User: The target is a putative Ran-specific GTPase-activating protein from Entamoeba, or possibly one domain of it: MSATEADNKTITPNNTTTLDDPEAEADIHFEPVVQLKEIPQPKSEEETKFEARALCMRYDAEAKEWKERGRGDIKILRHPKTQYSRVILIRDQILKLACDHFCHPKVVLKDVPSNDKCIMYAVGKDFAQETPCQMLFTFRFNTAEICKQFKEAFQAAQKEMEEVFNKKD

The starting design is a 70-residue minibinder: MLELLTDEERRVFKGMPYAMNYVERYDRMKREGASPEALQKQADFTRDLFSGALDSPEEDEQLRRDYYGQ

The two are predicted to dock like this:
Amino acid sequence: MSATEADNKTITPNNTTTLDDPEAEADIHFEPVVQLKEIPQPKSEEETKFEARALCMRYDAEAKEWKERGRGDIKILRHPKTQYSRVILIRDQILKLACDHFCHPKVVLKDVPSNDKCIMYAVGKDFAQETPCQMLFTFRFNTAEICKQFKEAFQAAQKEMEEVFNKKD
Amino acid sequence: MLELLTDEERRVFKGMPYAMNYVERYDRMKREGASPEALQKQADFTRDLFSGALDSPEEDEQLRRDYYGQ
Repeated sequence: MSATEADNKTITPNNTTTLDDPEAEADIHFEPVVQLKEIPQPKSEEETKFEARALCMRYDAEAKEWKERGRGDIKILRHPKTQYSRVILIRDQILKLACDHFCHPKVVLKDVPSNDKCIMYAVGKDFAQETPCQMLFTFRFNTAEICKQFKEAFQAAQKEMEEVFNKKD
Repeated sequence: MLELLTDEERRVFKGMPYAMNYVERYDRMKREGASPEALQKQADFTRDLFSGALDSPEEDEQLRRDYYGQ
């Protein structure tokens, strides 16, 4: 097993693996272990507009039941160049995304009448899995106030995206 | 009275497995004689909940390309 160590030198960020990296001595990336490769992270340019602890539930249409996807840190991230925003949740135990979708203006957030700590909505595509797909989510927060703050931040992001869409015309 | 979900909306929602439960709930309520007010609320809820999922795949891909700098 190769001994690897983190190298925090400025390496050009690049989706294409630079197979001919001139610094590639005998390793591809001396990145340690699995945890670095499996931990999704915000892009370096993204601004965190909201952050809280949340439980993600996803509706399984085949089973016709809500299923827990995981608990972790939910964030609303804004890209300063495009001014688009997305929601991600990094799961505590698996360290994979439970969700990844835009705060699209067409999404309508629905309160859950029986639980004021929960918010429910559907998205056309969520990108947290290999094949982007439609998802129906419920998120539960620690308090009703935090849930309200999430809703307000999501709606503010939606309004900004709508303004960007209108300016592109 | 009236069909509160349009035929086009019903066709689209029934193609969305996540929405199907709510369309079926609306249909059951109608068969069982639910009040017009209850039917309106169920139809509005279904339409609102899945409005974000009604878009075309081309728009979703374009947003992703814009976001990641394509």

Where does it sit on the target?

Advisor: It covers a site made largely of strands and loops. Binder helix 2 lies against target Y59 and Q134, helix 3 crosses target K106, K110, M120 and L136, and helix 4 reaches target Y84, R86 and F102. All structures and outcomes here are model predictions, untested by experiment.

User: What does F45Y/D48M/F50W/E59R do?

Advisor: Binder F45 rests on target K110 and M120, D48 forms a salt bridge with K110, F50 meets A122 and L136, and E59 hydrogen-bonds to H104. Predicted affinity decreases sharply, and the mutant has no reliable pose. Losing the salt bridge or crowding helix 3 could be responsible, but the edits cannot be separated. The start remains the working design.

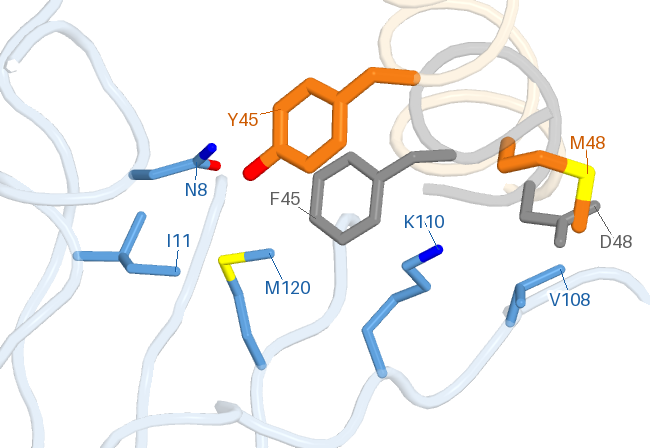
F45Y and D48M near target V108, K110 and M120, with old side chains gray, new ones orange and target residues blue. Here and below, any dashes link polar atoms that lie close in one sampled model; the discussion ignores those that don't recur across predictions.

User: And L49F/Y67H?

Advisor: Binder L49 nestles among target K110, M120, Y121 and L136. Binder Y67 lies against target H79, Y84 and F102 and hydrogen-bonds to E46 and R86. The pair is predicted to be strongly deleterious and is dropped. No dependable complex emerges. Phenylalanine may fit poorly in leucine's space, while histidine may fall short of tyrosine's polar partners.

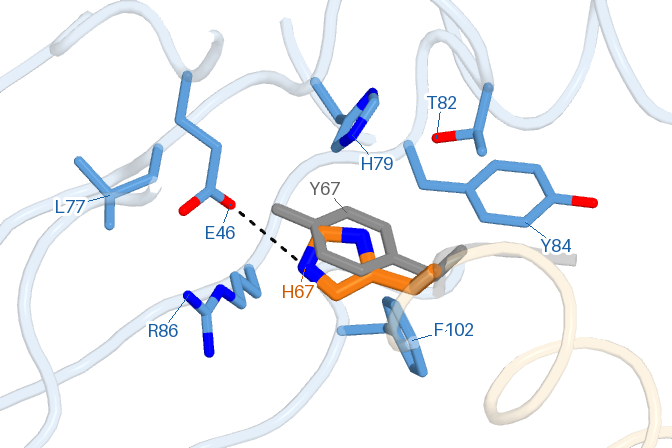
Y67H among target E46, H79, Y84, R86 and F102.

User: What about A53L?

Advisor: Binder A53, in helix 3, touches target Q134. Predicted affinity increases, so this mutant becomes the working design. Leucine reaches target A122 and V123, suggesting that it covers nonpolar surface that alanine's methyl group leaves open.

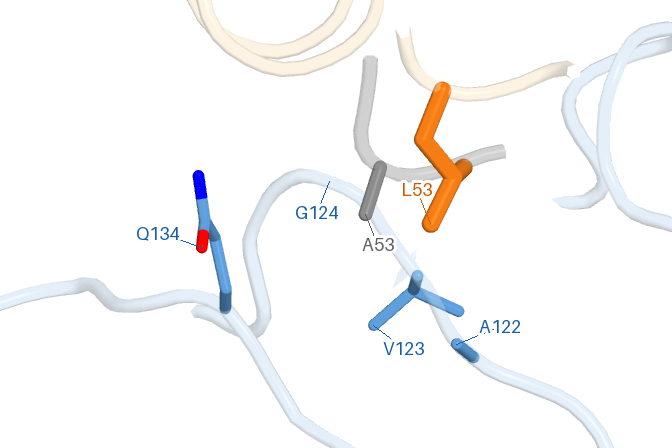
A53L beside target A122, V123 and Q134.

User: How does L49G/E61F compare with that?

Advisor: Binder L49 now contacts target Y121, and E61 in helix 4 pairs with target K125. There is a large decrease in predicted affinity, so neither edit stays. The binder cannot be placed with confidence. Glycine removes a hydrophobic side chain and may loosen the helix, while phenylalanine cannot keep the salt bridge.

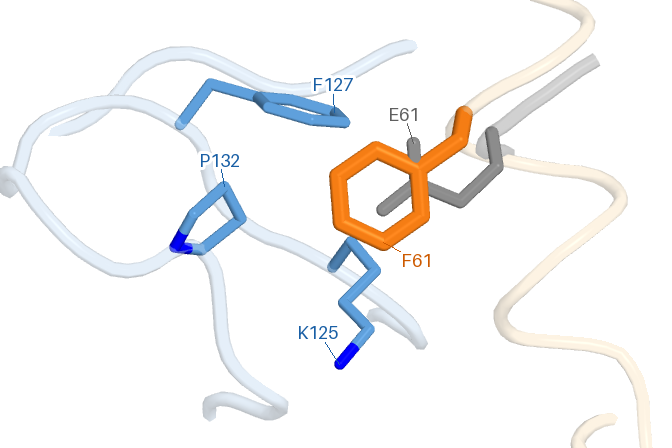
E61F near target K125, F127 and P132.

User: What happens with E24S/S56N?

Advisor: Binder E24, in helix 2, forms a salt bridge with target K64, while loop residue S56 grazes target H104 and G124. The mutant is predicted to be neutral and is not kept. S24 has no lasting partner, and N56 brushes target H104 and K106. Both positions seem peripheral.

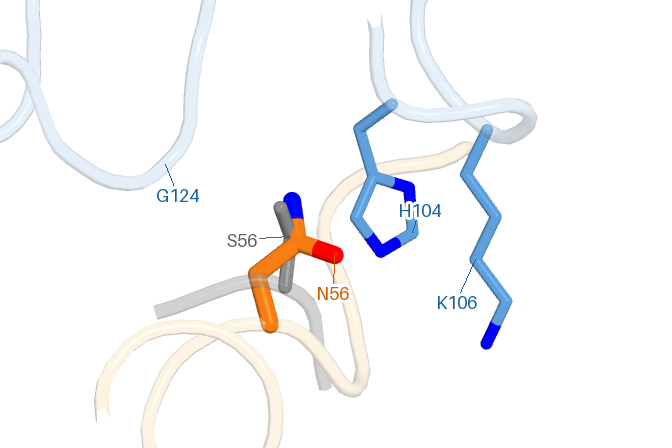
S56N beside target H104, K106 and G124.

User: And N21Q/D60S/E61R/Y68G?

Advisor: In helix 2, N21 hydrogen-bonds to target Y59 and the A61 backbone. In helix 4, D60 bonds to the target backbone at G124 and K125, E61 pairs with K125, and Y68 leans on K43. Predicted affinity decreases greatly, leaving the working design unchanged. No trustworthy pose shows why, though arginine might repel target K125 and glycine gives up an aromatic contact.

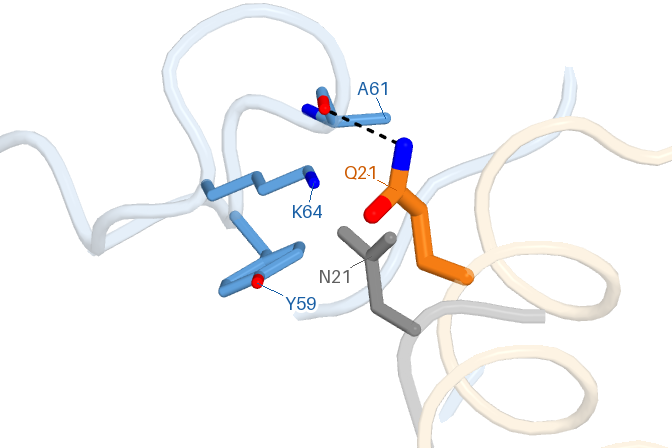
N21Q near target Y59, A61 and K64.

User: What does L63M change?

Advisor: Binder L63 projects from helix 4 into a hydrophobic patch of target Y84, F102, M161 and F165. Predicted affinity is about the same, and leucine stays. Methionine meets the same residues, so the patch appears to accept another nonpolar side chain of similar size.

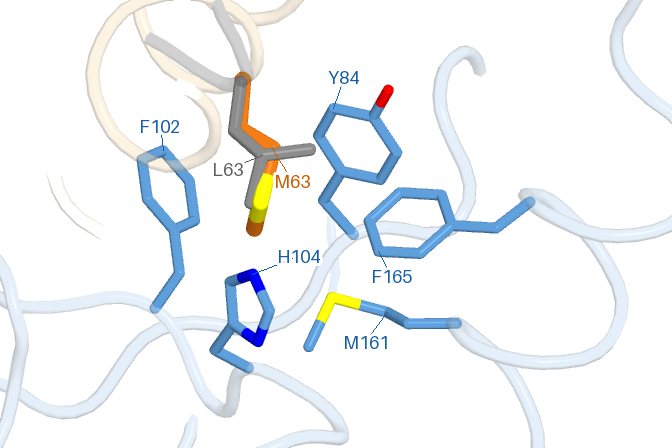
L63M among target Y84, F102, M161 and F165.

User: How about Y18L/D60N?

Advisor: Binder Y18, in helix 2, spans target Y59, A61, Q134, M135 and L136, while D60 bonds to the target backbone at G124 and K125. Together the edits are predicted to be neutral and are not adopted. L18 keeps tyrosine's neighbours, and N60 touches target K125 without those hydrogen bonds. Each edit may matter little, or their effects may cancel.

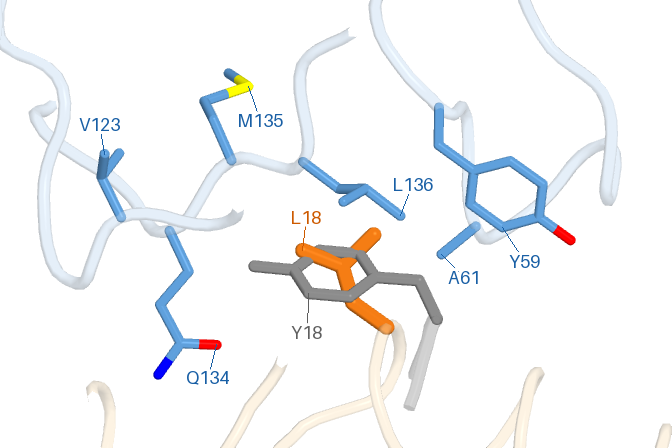
Y18L against target Y59, A61, Q134, M135 and L136.

User: And M16S/Y18L?

Advisor: Binder M16, in a loop, only skims target Q134, and Y18 sits as just described. Predicted affinity increases greatly, and both edits join the working design. S16 hydrogen-bonds to target Q134, while L18 lies against Y59, Q134, M135 and L136. The serine's new bond is a plausible cause, but the previous mutant also carries D60N, so the comparison does not isolate it.

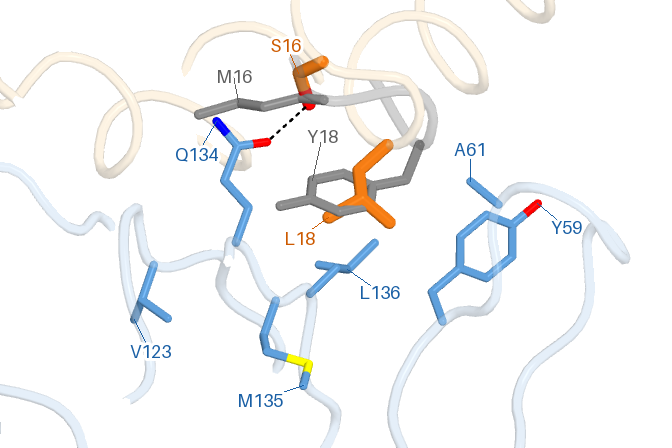
Y18L and M16S near target Y59, Q134, M135 and L136.

User: What is the effect of R64V?

Advisor: Binder R64, in helix 4, rests against target F127. Predicted affinity hardly moves, so the edit is left out. Valine touches the same ring, which suggests that this contact needs some hydrocarbon surface and depends little on charge.

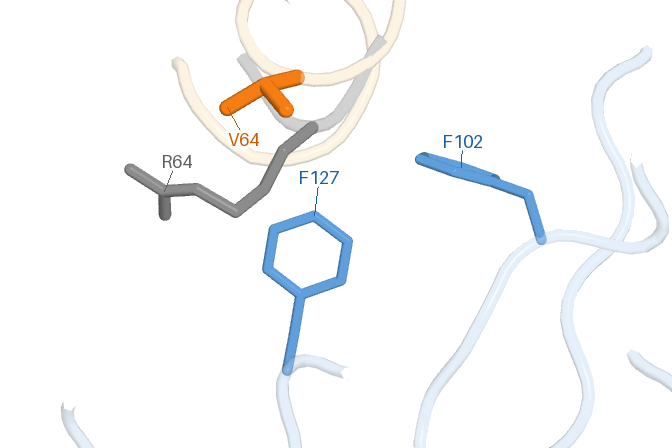
R64V beside target F102 and F127.

User: What about L49Y/S51Y?

Advisor: Binder L49 contacts target K110, M120, Y121 and L136, and its backbone bonds to that of A122. Nearby in helix 3, S51 hydrogen-bonds to the target backbone at K106 and V108. This mutant is predicted to be highly deleterious and is set aside. Its placement is uncertain, but bulky rings could plausibly prevent the close approach that those bonds require.

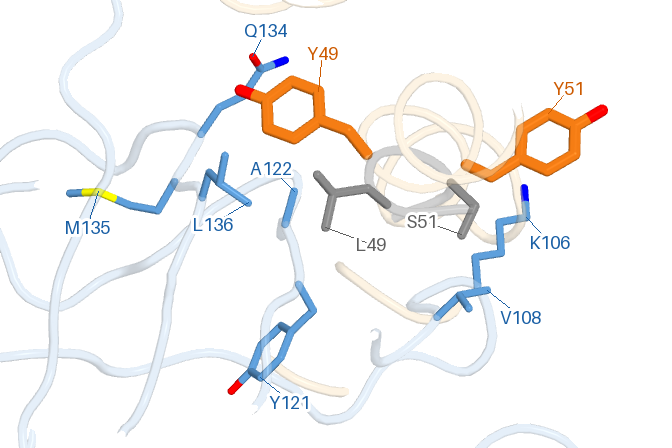
L49Y and S51Y laid onto the earlier design's pose, near target K106, V108, Y121 and L136.

User: How does D55V/R64I fare?

Advisor: Binder D55, in the loop before helix 4, touches target H104, and R64 touches target F127. The pair is predicted to be beneficial and is carried forward. V55 and I64 keep those partners, and binder D66 gains a salt bridge to target K168. Nonpolar side chains may suit these ring faces. The neutral R64V hints that position 55 matters more, though neither edit appears alone.

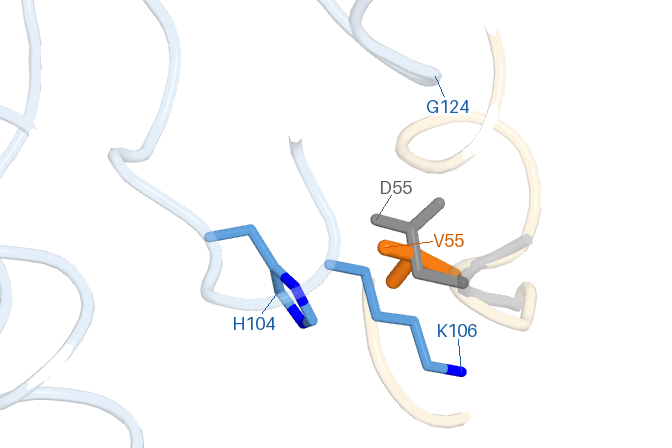
D55V near target H104, K106 and G124.

User: And N21D?

Advisor: Binder N21 hydrogen-bonds to target Y59 and the backbone of A61. The prediction is neutral, so asparagine remains. Aspartate keeps the Y59 bond and pairs with target K64, but its side chain cannot donate a hydrogen bond to A61. The gain and loss may balance.

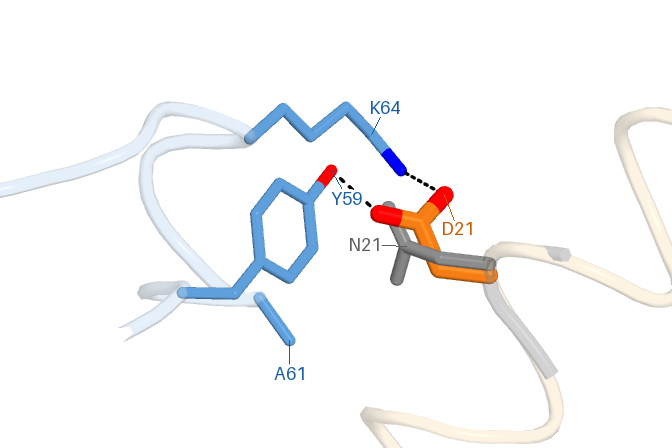
N21D beside target Y59, A61 and K64.

User: What does L18I/L54W do?

Advisor: Binder L18 meets target Y59, Q134, M135 and L136, and the backbone of L54, in helix 3, bonds to target K106. Predicted affinity decreases, and the working design stands. I18 loses target Q134, W54 only grazes K106, and binder L49 loses its backbone bond to target A122. Tryptophan may shift helix 3, although isoleucine could also contribute.

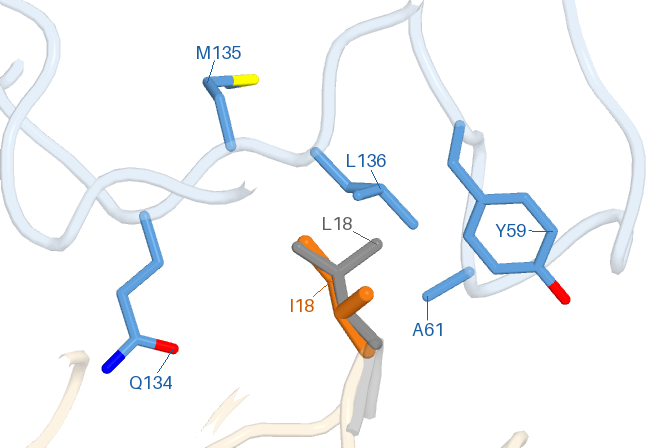
L18I among target Y59, Q134, M135 and L136.

User: What happens with Y67I?

Advisor: Binder Y67, in helix 4, lies against target K43, Y84, R86 and F102 and hydrogen-bonds to E46 and R86. Predicted affinity decreases steeply, so tyrosine stays. Isoleucine retains only target Y84 and F102, and binder L18 and N21 also lose target Y59. This site apparently needs more than hydrophobicity, probably tyrosine's reach and hydroxyl, which would fit the L49F/Y67H result too.

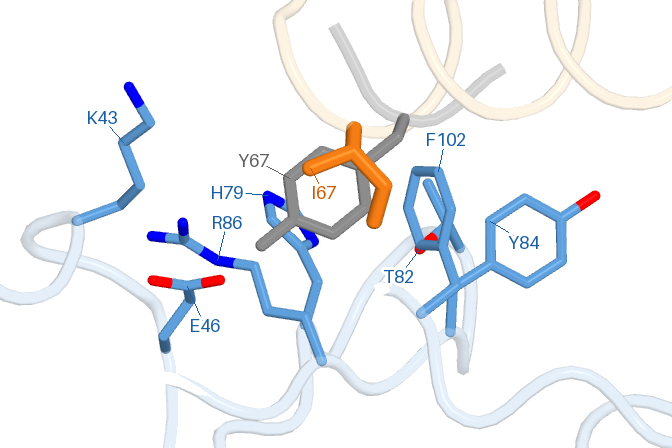
Y67I near target K43, E46, Y84, R86 and F102.

User: How about Q42F/D60N/I64R/D66E?

Advisor: Binder Q42, in helix 3, has no stable partner. D60 touches target K125, I64 touches F127, and D66 engages Y84 and K168. Predicted affinity increases, making this the working design. F42 just brushes target I11, and the other edited positions keep their partners. Binder Y67 gains contact with target E46, and Y68 a hydrogen bond to R86. Helix 4 may settle better, but the contacts do not single out a responsible edit.

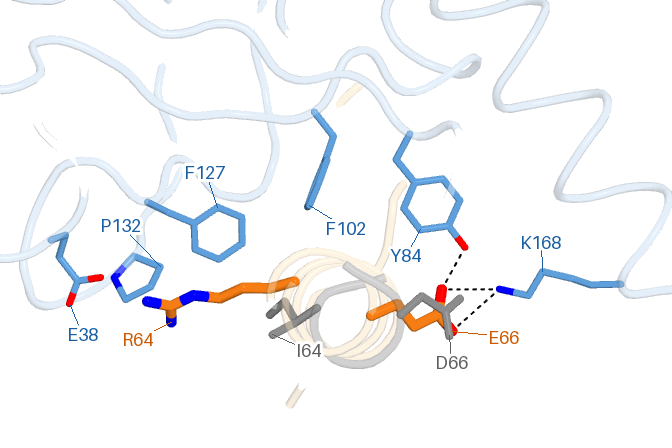
D66E and I64R with target Y84, F127 and K168.

User: And L18G?

Advisor: Binder L18 still covers target Y59, Q134, M135 and L136. The edit is predicted to be neutral, and leucine is retained. Glycine makes only glancing contact with target Y59 and A61. The contacts do not explain why this loss costs so little; perhaps the rest of the interface holds the binder in place.

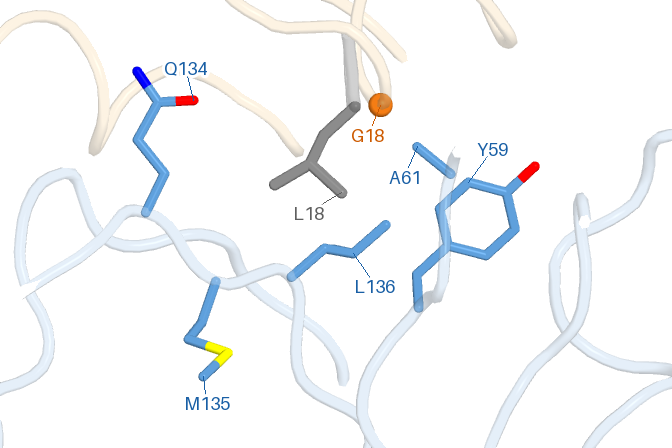
L18G beside target Y59, A61, Q134, M135 and L136.

User: Which design comes out best overall?

Advisor: The best carries M16S/Y18L/Q42F/A53L/D55V/D60N/D66E, with position 64 back at arginine, and its predicted affinity is far above the start's. Its sequence is: MLELLTDEERRVFKGSPLAMNYVERYDRMKREGASPEALQKFADFTRDLFSGLLVSPEENEQLRREYYGQ

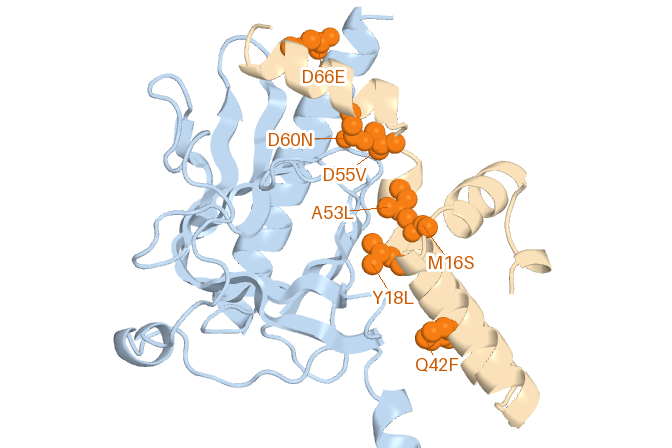
The whole final complex, with the target pale blue, the binder pale orange and side chains that differ from the start as orange spheres.

User: What does this target want from a binder?

Advisor: The predictions favor tyrosine at binder position 67, with its ring against target Y84 and F102 and its hydroxyl within reach of E46 and R86. Beside it, binder position 63 takes leucine or methionine, and an acidic residue at 66 pairs with target K168.

They also favor a closely seated helix 3, with leucine at 49 against target M120, Y121 and L136, a small serine at 51 bonding to the target backbone, and leucine over alanine at 53. Serine at 16, facing target Q134, and valine at 55, facing H104, belong to favored combinations. The evidence for 16, 49, 51, 55 and 66 comes only from grouped edits.

Binder positions 21, 24, 56 and 64 look more tolerant, and 18 accepts even glycine in the final design. What the predictions disfavor is shortening Y67, along with combinations that replace L49 with glycine or an aromatic residue, or put larger rings at binder positions 50, 51 or 54.